# Nanobody variants against a peptidase inhibitor family I36 protein

The target is a peptidase inhibitor family I36 protein from Streptosporangiaceae, possibly a single domain of it.

Target sequence: MKQAASSCPSGEICLWREKNYNGVPWRWSPSDGTRALPRNMLNHVYSFYASASGCFIDSGGERRRVSPGHFSRVYNTNFGTKVDTIAPFC

Starting nanobody, numbered sequentially rather than by an antibody scheme: QVQLVESGGGLVQAGGSLRLSCAASGFTVEDYAAHWYRQAPGKEREWVAAIVIVYDKTHYADSVKGRFTISRDNAKNTVYLQMNSLKPEDTAVYYCNVLSEFLTEEEVEYWGQGTQVTVSA

In silico complex, binder last:
């Protein structure tokens, strides 16, 4: 299991539907602006790696700031079951 | 007792170099991501650099790329920030921050007390 997290390009945040960086990530950069997550990833971000700063946001407006080097192989145990939006700023 | 202690700050002329150290006690940094932040008077705290130690992956703010290098010595349980080609704009209190992987509500975050860096023109 090569660490797909090490392949998340600088300037992007990489989100996976599955744990342990399995599968093809959805990639986002702050220059993309605020985006709703793809339908199949709403409330279902089970791993992530941040190579940029950003903000995870749920439907109630709760926010989680992330910075480069933040990561989780099992984000379903945290905010990953709530997040539906990603933004450049918290 | 868990502590992060920064050292190595000081007064230096523009163009000079300093190496900051962040020594950890009470826990092992190898399983964490370490960050340096800085805060100049009257400004918000600004992220500077990160190392995800287990993946040996580094990240830098654009303002410091090519001048600063973050590194670690796992045997000494210490993270470093080598700062070259210093500018007056780099004047700030530098803080070490160590953060665990984002798991359940058990994510662990530690901050040091800060070390002052002053760069004279």
């Amino acid at each position: 299991m090569k660490q797909a997290a090490s392949s998340c390009p600088s300037g992007e945040i990489c989100l996976w539907r599955e744990k342990n960086y399995n599968g093809v990530p959805w990639r986002w950069s702050p220059s993309d602006g605020t985006r709703a997550l793809p339908r199949n990833m709403l409330n279902h971000v089970y791993s992530f790696y941040a190579s940029a700063s950003g903000c995870f946001i749920d439907s109630g407006g709760e926010r989680r700031r992330v910075s480069p080097g933040h990561f989780s192989r099992v984000y379903n145990t945290n905010f990953g079951t709530k997040v539906d939006t990603i933004a450049p700023f918290c | 007792q868990v502590q992060l202690v920064e050292s190595g700050g000081g007064l230096v002329q523009a163009g000079g170099s300093l190496r900051l150290s962040c020594a950890a006690s009470g826990f092992t940094v190898e399983d964490y991501a370490a960050h340096w932040y800085r805060q100049a008077p009257g400004k918000e705290r600004e992220w500077v650099a990160a190392i995800v130690i287990v993946y040996d992956k580094t990240h830098y703010a654009d303002s410091v790329k090519g001048r600063f290098t973050i590194s670690r010595d796992n045997a000494k349980n210490t993270v470093y920030l080598q700062m070259n080609s210093l500018k007056p704009e780099d004047t700030a209190v530098y803080y070490c921050n160590v953060l665990s992987e984002f798991l359940t509500e058990e994510e662990v975050e530690y901050w040091g007390q800060g070390t002052q860096v002053t760069v004279s023109a």

All structures here are computed, as is every verdict on whether a swap strengthens, weakens or preserves binding.

## CDR3 and the strand around target Phe71

With F102R, the binder is predicted to bind the target much as before. Phe102, in CDR3, lies against target Phe48, His70 and Tyr75, while its backbone hydrogen-bonds to Phe71 and Ser72. Arginine keeps those bonds and the Phe48 contact, loses Tyr75 and hydrogen-bonds to His70. The ring seems dispensable, but with no gain the starting design remains the template, the best so far on which each variant is built.

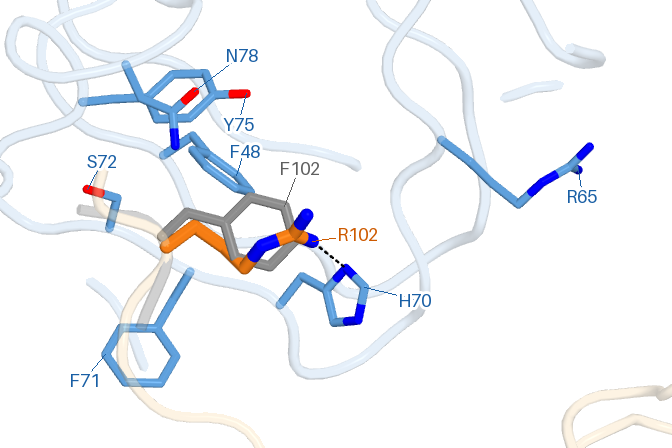
F102R beside target Phe48, His70 and Tyr75, with the old side chain gray, the new one orange and the target's residues blue. Throughout, dashed lines are the polar contacts of just the one model drawn; the text counts only contacts that most of the models share.

Mutant F102L is also predicted to preserve binding. Leucine gives up Tyr75 but covers Phe48 and His70 and keeps the backbone bonds, while binder Glu107 picks up a salt bridge to target Arg64. The backbone pairing may matter more here than the exact side chain. The template stays.

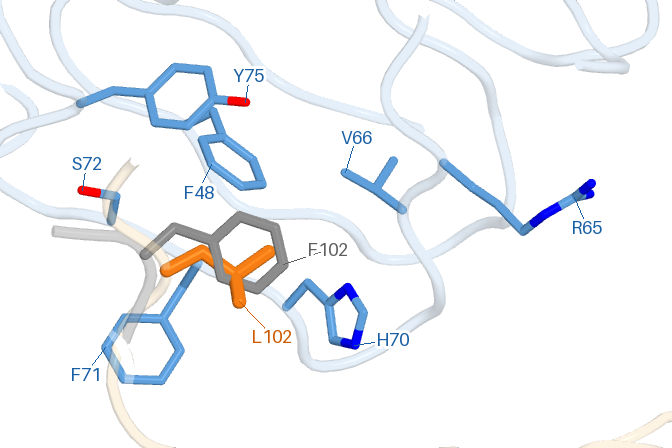
F102L with target Phe48, His70, Phe71 and Tyr75.

## CDR2 and its neighbouring loops

On combining H35F, V52F, K57I and F102N, predicted binding suffers badly. In the template, CDR1's His35 hydrogen-bonds to the backbone of target Pro68. In CDR2, Val52 nestles against target Tyr49, Gly69 and Phe71, and Lys57 bonds to the backbone of Ser6 and Cys8. The variant has no reliable docked model. A phenylalanine could crowd the valine's space, but no single swap can be blamed, and all are dropped.

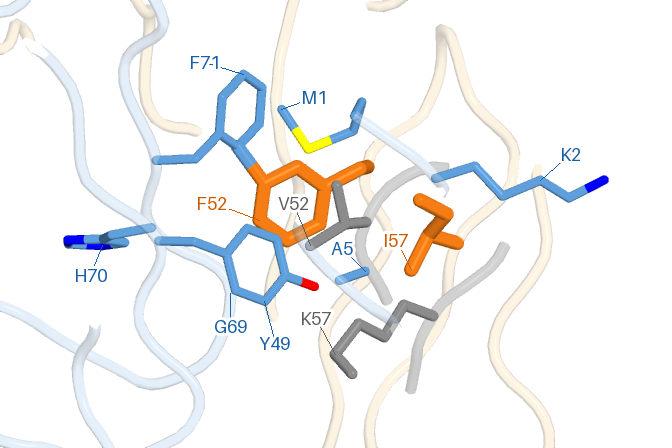
V52F and K57I near target Ala5, Tyr49, Gly69 and Phe71.

With H59S, the binder is expected to bind much less avidly. His59 in CDR2 hydrogen-bonds to target Tyr49 and rests against Tyr49, Ser51 and Pro68. With serine, the complex cannot be modelled with confidence. Serine can hydrogen-bond too, but it is probably too short to reach the tyrosine or fill the space. His59 stays.

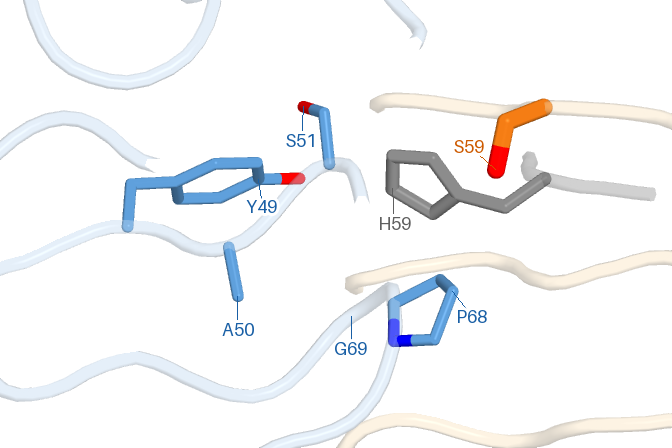
H59S with target Tyr49, Ser51 and Pro68.

The mutant carrying Y55F, L99S, E101W and F102H has its predicted binding preserved. Tyr55 in CDR2 sits among target Ala5, Tyr21, Tyr49 and Phe71. Phenylalanine loses the hydrogen bond to Tyr21 but keeps those neighbours and adds Lys2 and Ser6. In CDR3, Ser99 hydrogen-bonds to target His70, which leucine simply leaned on.

Trp101 gives up the glutamate's salt bridge to target Arg73 and spreads over Phe48, His70 and Tyr75, the old neighbours of binder Phe102. His102 is left only grazing the target. The tryptophan seems to take over the hydrophobic job from next door, but with no net gain the template is unchanged.

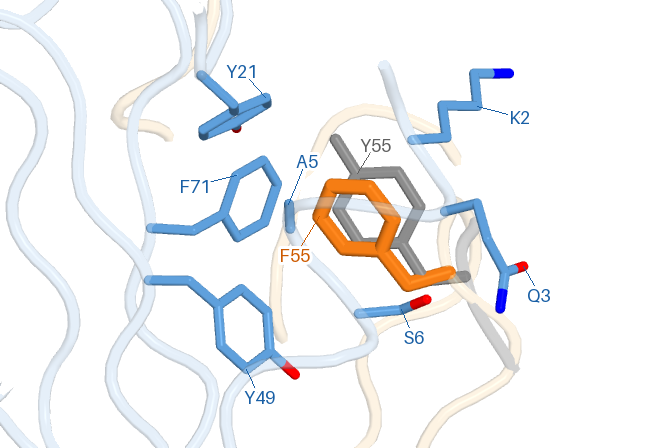
Y55F among target Lys2, Ala5, Tyr21, Tyr49 and Phe71.

As for A33E, Y55T, E101L and F102K together, computed binding drops sharply and no trustworthy pose emerges. Ala33 in CDR1 only brushes target Gly69, so glutamate brings both bulk and charge close to the surface. Threonine removes the ring at 55, and leucine cannot form a salt bridge with target Arg73. Any of these could contribute, and the set is discarded.

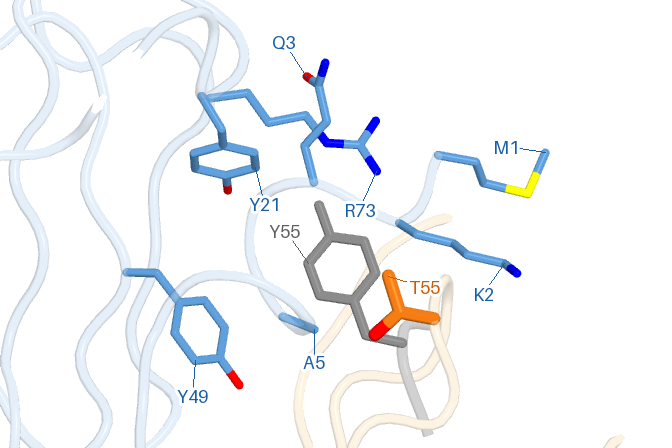
Y55T near target Ala5, Tyr21 and Tyr49.

With A50W, L103N, T104L and E107Q, the binder is predicted to bind far less avidly. Ala50 in CDR2 lies just within reach of target Pro68. In CDR3, the backbones of Leu103 and Thr104 bond to target Asn78 and Thr77, respectively, and Glu107 also bonds to Asn78. The variant finds no convincing placement and is dropped. Tryptophan may be too big for the alanine's spot, though that swap is not tested alone.

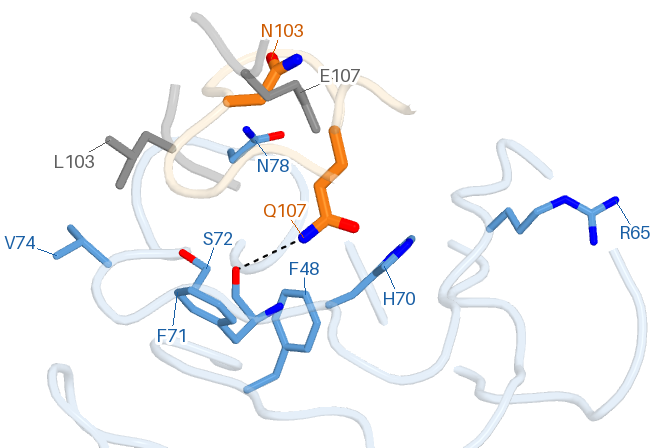
L103N and E107Q near target His70, Ser72, Val74 and Asn78.

The mutant with A33Q, H35S, K57H and E101F shows greatly diminished binding in the prediction. It enlarges residue 33 while replacing the side chains that bond to target Pro68, Ser6, Cys8 and Arg73. Losing several polar anchors at once may be too much, but without a dependable structure the effects cannot be separated. None is carried forward.

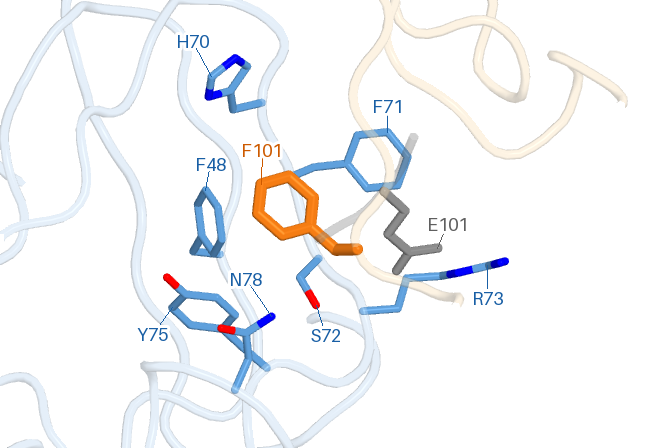
E101F with target Phe71, Ser72, Arg73 and Tyr75.

On the matter of L99F, predicted binding is unaffected. Leucine and phenylalanine both lean on target His70, and the larger ring finds no new partner. Serine was also accommodated here alongside other swaps, so this CDR3 position looks permissive. The template keeps Leu99.

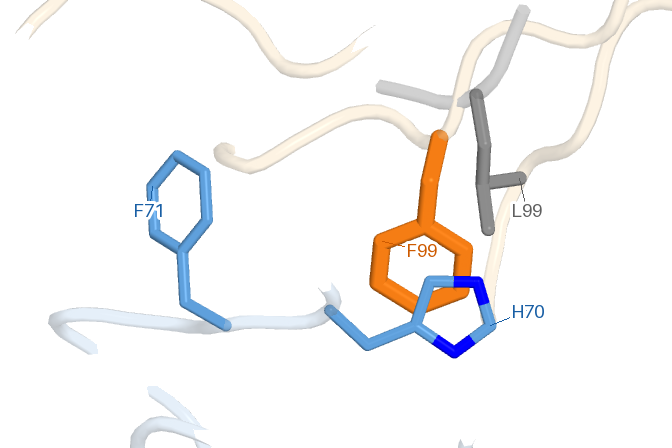
L99F beside target His70 and Phe71.

With H59G, the binder is expected to bind much less avidly, and its pose becomes uncertain. Glycine leaves no side chain to meet target Tyr49, Ser51 or Pro68. Taken with the serine result, this suggests that the histidine's reach and bulk help seat CDR2, and it stays.

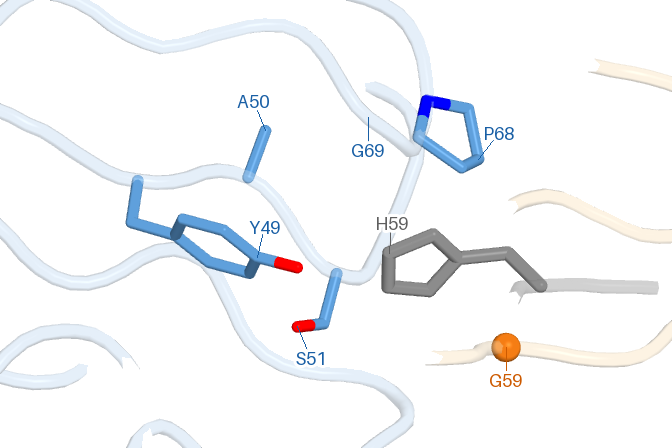
H59G with target Tyr49, Ser51 and Pro68.

Mutant K57Y has diminished predicted binding. The flexible lysine runs past target Ser6 and Tyr49 and bonds to the Ser6 and Cys8 backbone. Tyrosine yields no well-defined complex, perhaps because a broad, rigid ring fits this edge of the site poorly. It is not kept.

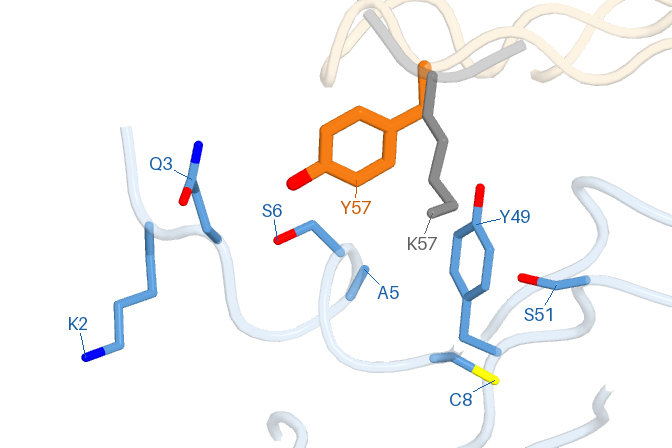
K57Y near target Ser6, Cys8 and Tyr49.

## CDR3 and the surface around target Arg73

On combining K57I, F102L, L103R and E105D, predicted binding improves. Ile57 keeps only the contact with target Ser6, so the lysine's hydrogen bonds are apparently not essential. Leu102 holds all of the phenylalanine's contacts. Arg103 loses the backbone bond to target Asn78 and sits near the like charge of target Arg73, while residue 105 has no steady partner before or after.

Elsewhere, binder Tyr55 gains contact with target Met1 and a backbone bond to Lys2, and binder Glu107 pairs with target Arg64. These contacts do not clearly explain the gain, and F102L alone was neutral. The whole set becomes the new template.

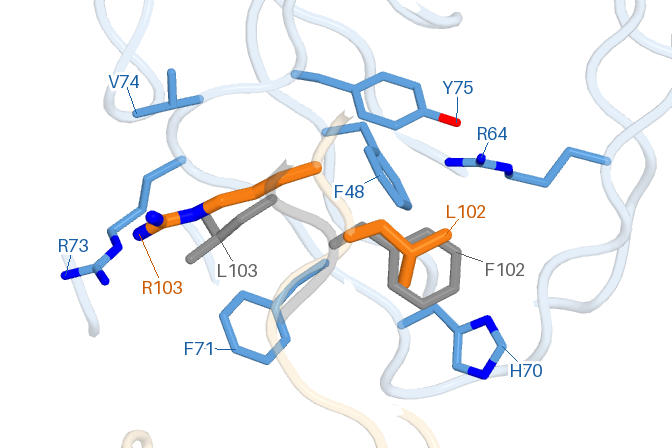
F102L and L103R with target Phe48, His70, Arg73 and Tyr75.

With A33N, V52F, I57F and E101M, the binder is predicted to bind far less avidly than this template. No credible pose is found, and the variant is dropped. Rings replace the branched side chains facing target Phe71 and Ser6, and methionine removes the charge facing Arg73. V52F has now appeared in two heavy losses, although never alone.

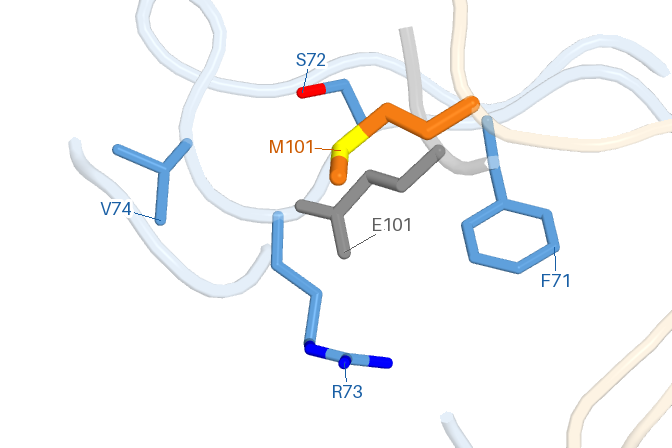
E101M with target Phe71, Ser72, Arg73 and Val74.

Mutant E101T shows sharply diminished predicted binding, again without a reliable pose. Glu101 stretches along target Phe71 and Ser72, bonds to the backbone of Arg73 and Val74, and forms the Arg73 salt bridge. Threonine is short and uncharged, and probably offers neither these bonds nor the broad surface that tryptophan supplied in the earlier combination. Glu101 stays.

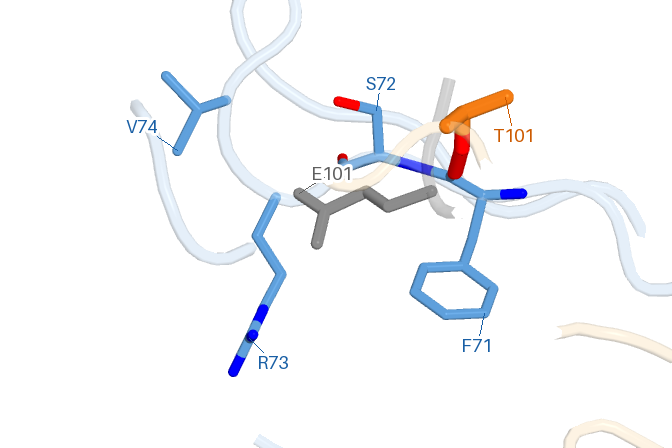
E101T with target Phe71, Ser72, Arg73 and Val74.

## CDR1 and CDR3 on either side of the strand

On the matter of A33Q, predicted binding improves. Alanine only skims target Gly69 and Phe71, whereas glutamine lies against His70 and Phe71 and hydrogen-bonds to the His70 backbone. Filling that gap seems to outweigh the loss of the binder's His35, Tyr55 and Glu107 bonds to target Pro68, Lys2 and Arg64, respectively. This same swap was part of an earlier heavy loss, which shows how a combination can hide a useful change. Gln33 joins the template.

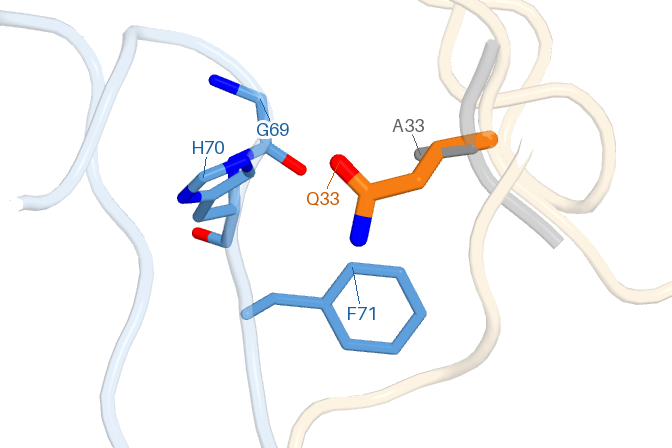
A33Q with target Gly69, His70 and Phe71.

With T104G, the binder is predicted to bind more avidly still. Thr104 bonds to the backbone of target Thr77 and touches Asn78. Glycine instead makes a backbone-to-backbone hydrogen bond with Phe79, while binder Arg103 takes up a backbone bond to target Thr77 and binder His35 settles against target Gly69. Glycine's flexibility plausibly lets CDR3 follow this stretch of the target more closely. The swap is kept.

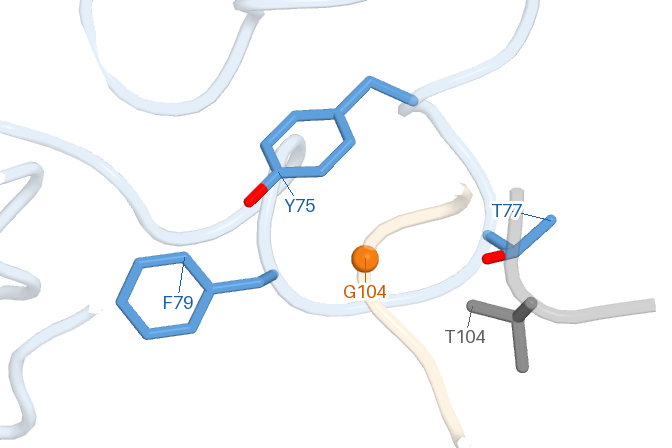
T104G with target Tyr75, Thr77 and Phe79, the old binder laid onto the new pose.

Mutant A34V has diminished predicted binding. Neither side chain at this CDR1 position makes steady contact with the target. Binder His35 loses target Gly69, while Leu99 regains its contact with target His70 and Gln33 regains its bond to that residue's backbone, which had lapsed in the template. The contacts do not explain the loss, though a larger residue might shift the loop from within. Ala34 stays.

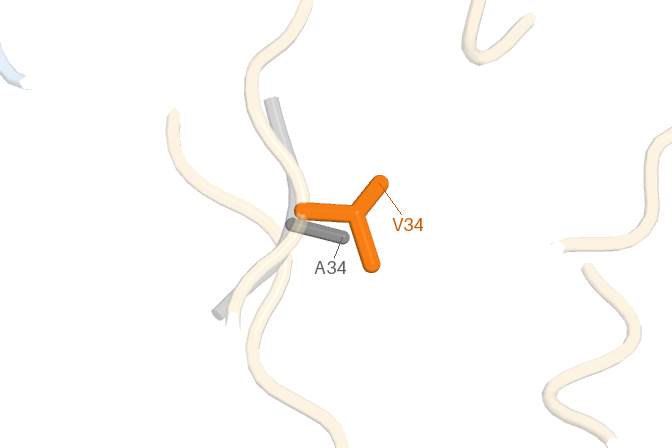
A34V, with no target residue close enough to be drawn.

## What this target wants from a binder

The best design carries A33Q, K57I, F102L, L103R, T104G and E105D. It is predicted to bind far better than the start, with moderate confidence in the modelled interface.

Final sequence: QVQLVESGGGLVQAGGSLRLSCAASGFTVEDYQAHWYRQAPGKEREWVAAIVIVYDITHYADSVKGRFTISRDNAKNTVYLQMNSLKPEDTAVYYCNVLSELRGDEEVEYWGQGTQVTVSA

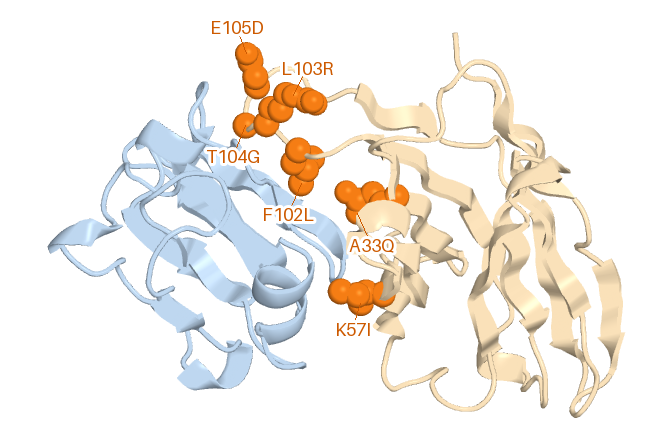
The whole final complex, with the target pale blue, the binder pale orange and side chains that differ from the start as orange spheres.

The predictions favor a binder built around the target's strand from Gly69 to Ser72. In CDR3, that means backbone pairing at 102, where leucine, phenylalanine and arginine all serve, and a flexible glycine at 104 to meet target Phe79. They favor glutamate at 101 opposite target Arg73, which also pairs with binder Asp31 in the final model. Glutamine at 33 fills the space by target His70 and Phe71.

In CDR2, the favored designs keep histidine at 59 against target Tyr49 and Pro68, an aromatic ring at 55 and a compact valine at 52. Framework Tyr37 and Trp47 meet the target around Ser67 and Pro68, and position 99 appears forgiving.

The predictions argue against serine or glycine at 59, threonine at 101, tyrosine at 57 and valine at 34. Large aromatics at 50 and 52 also look risky, though that evidence comes only from combined swaps.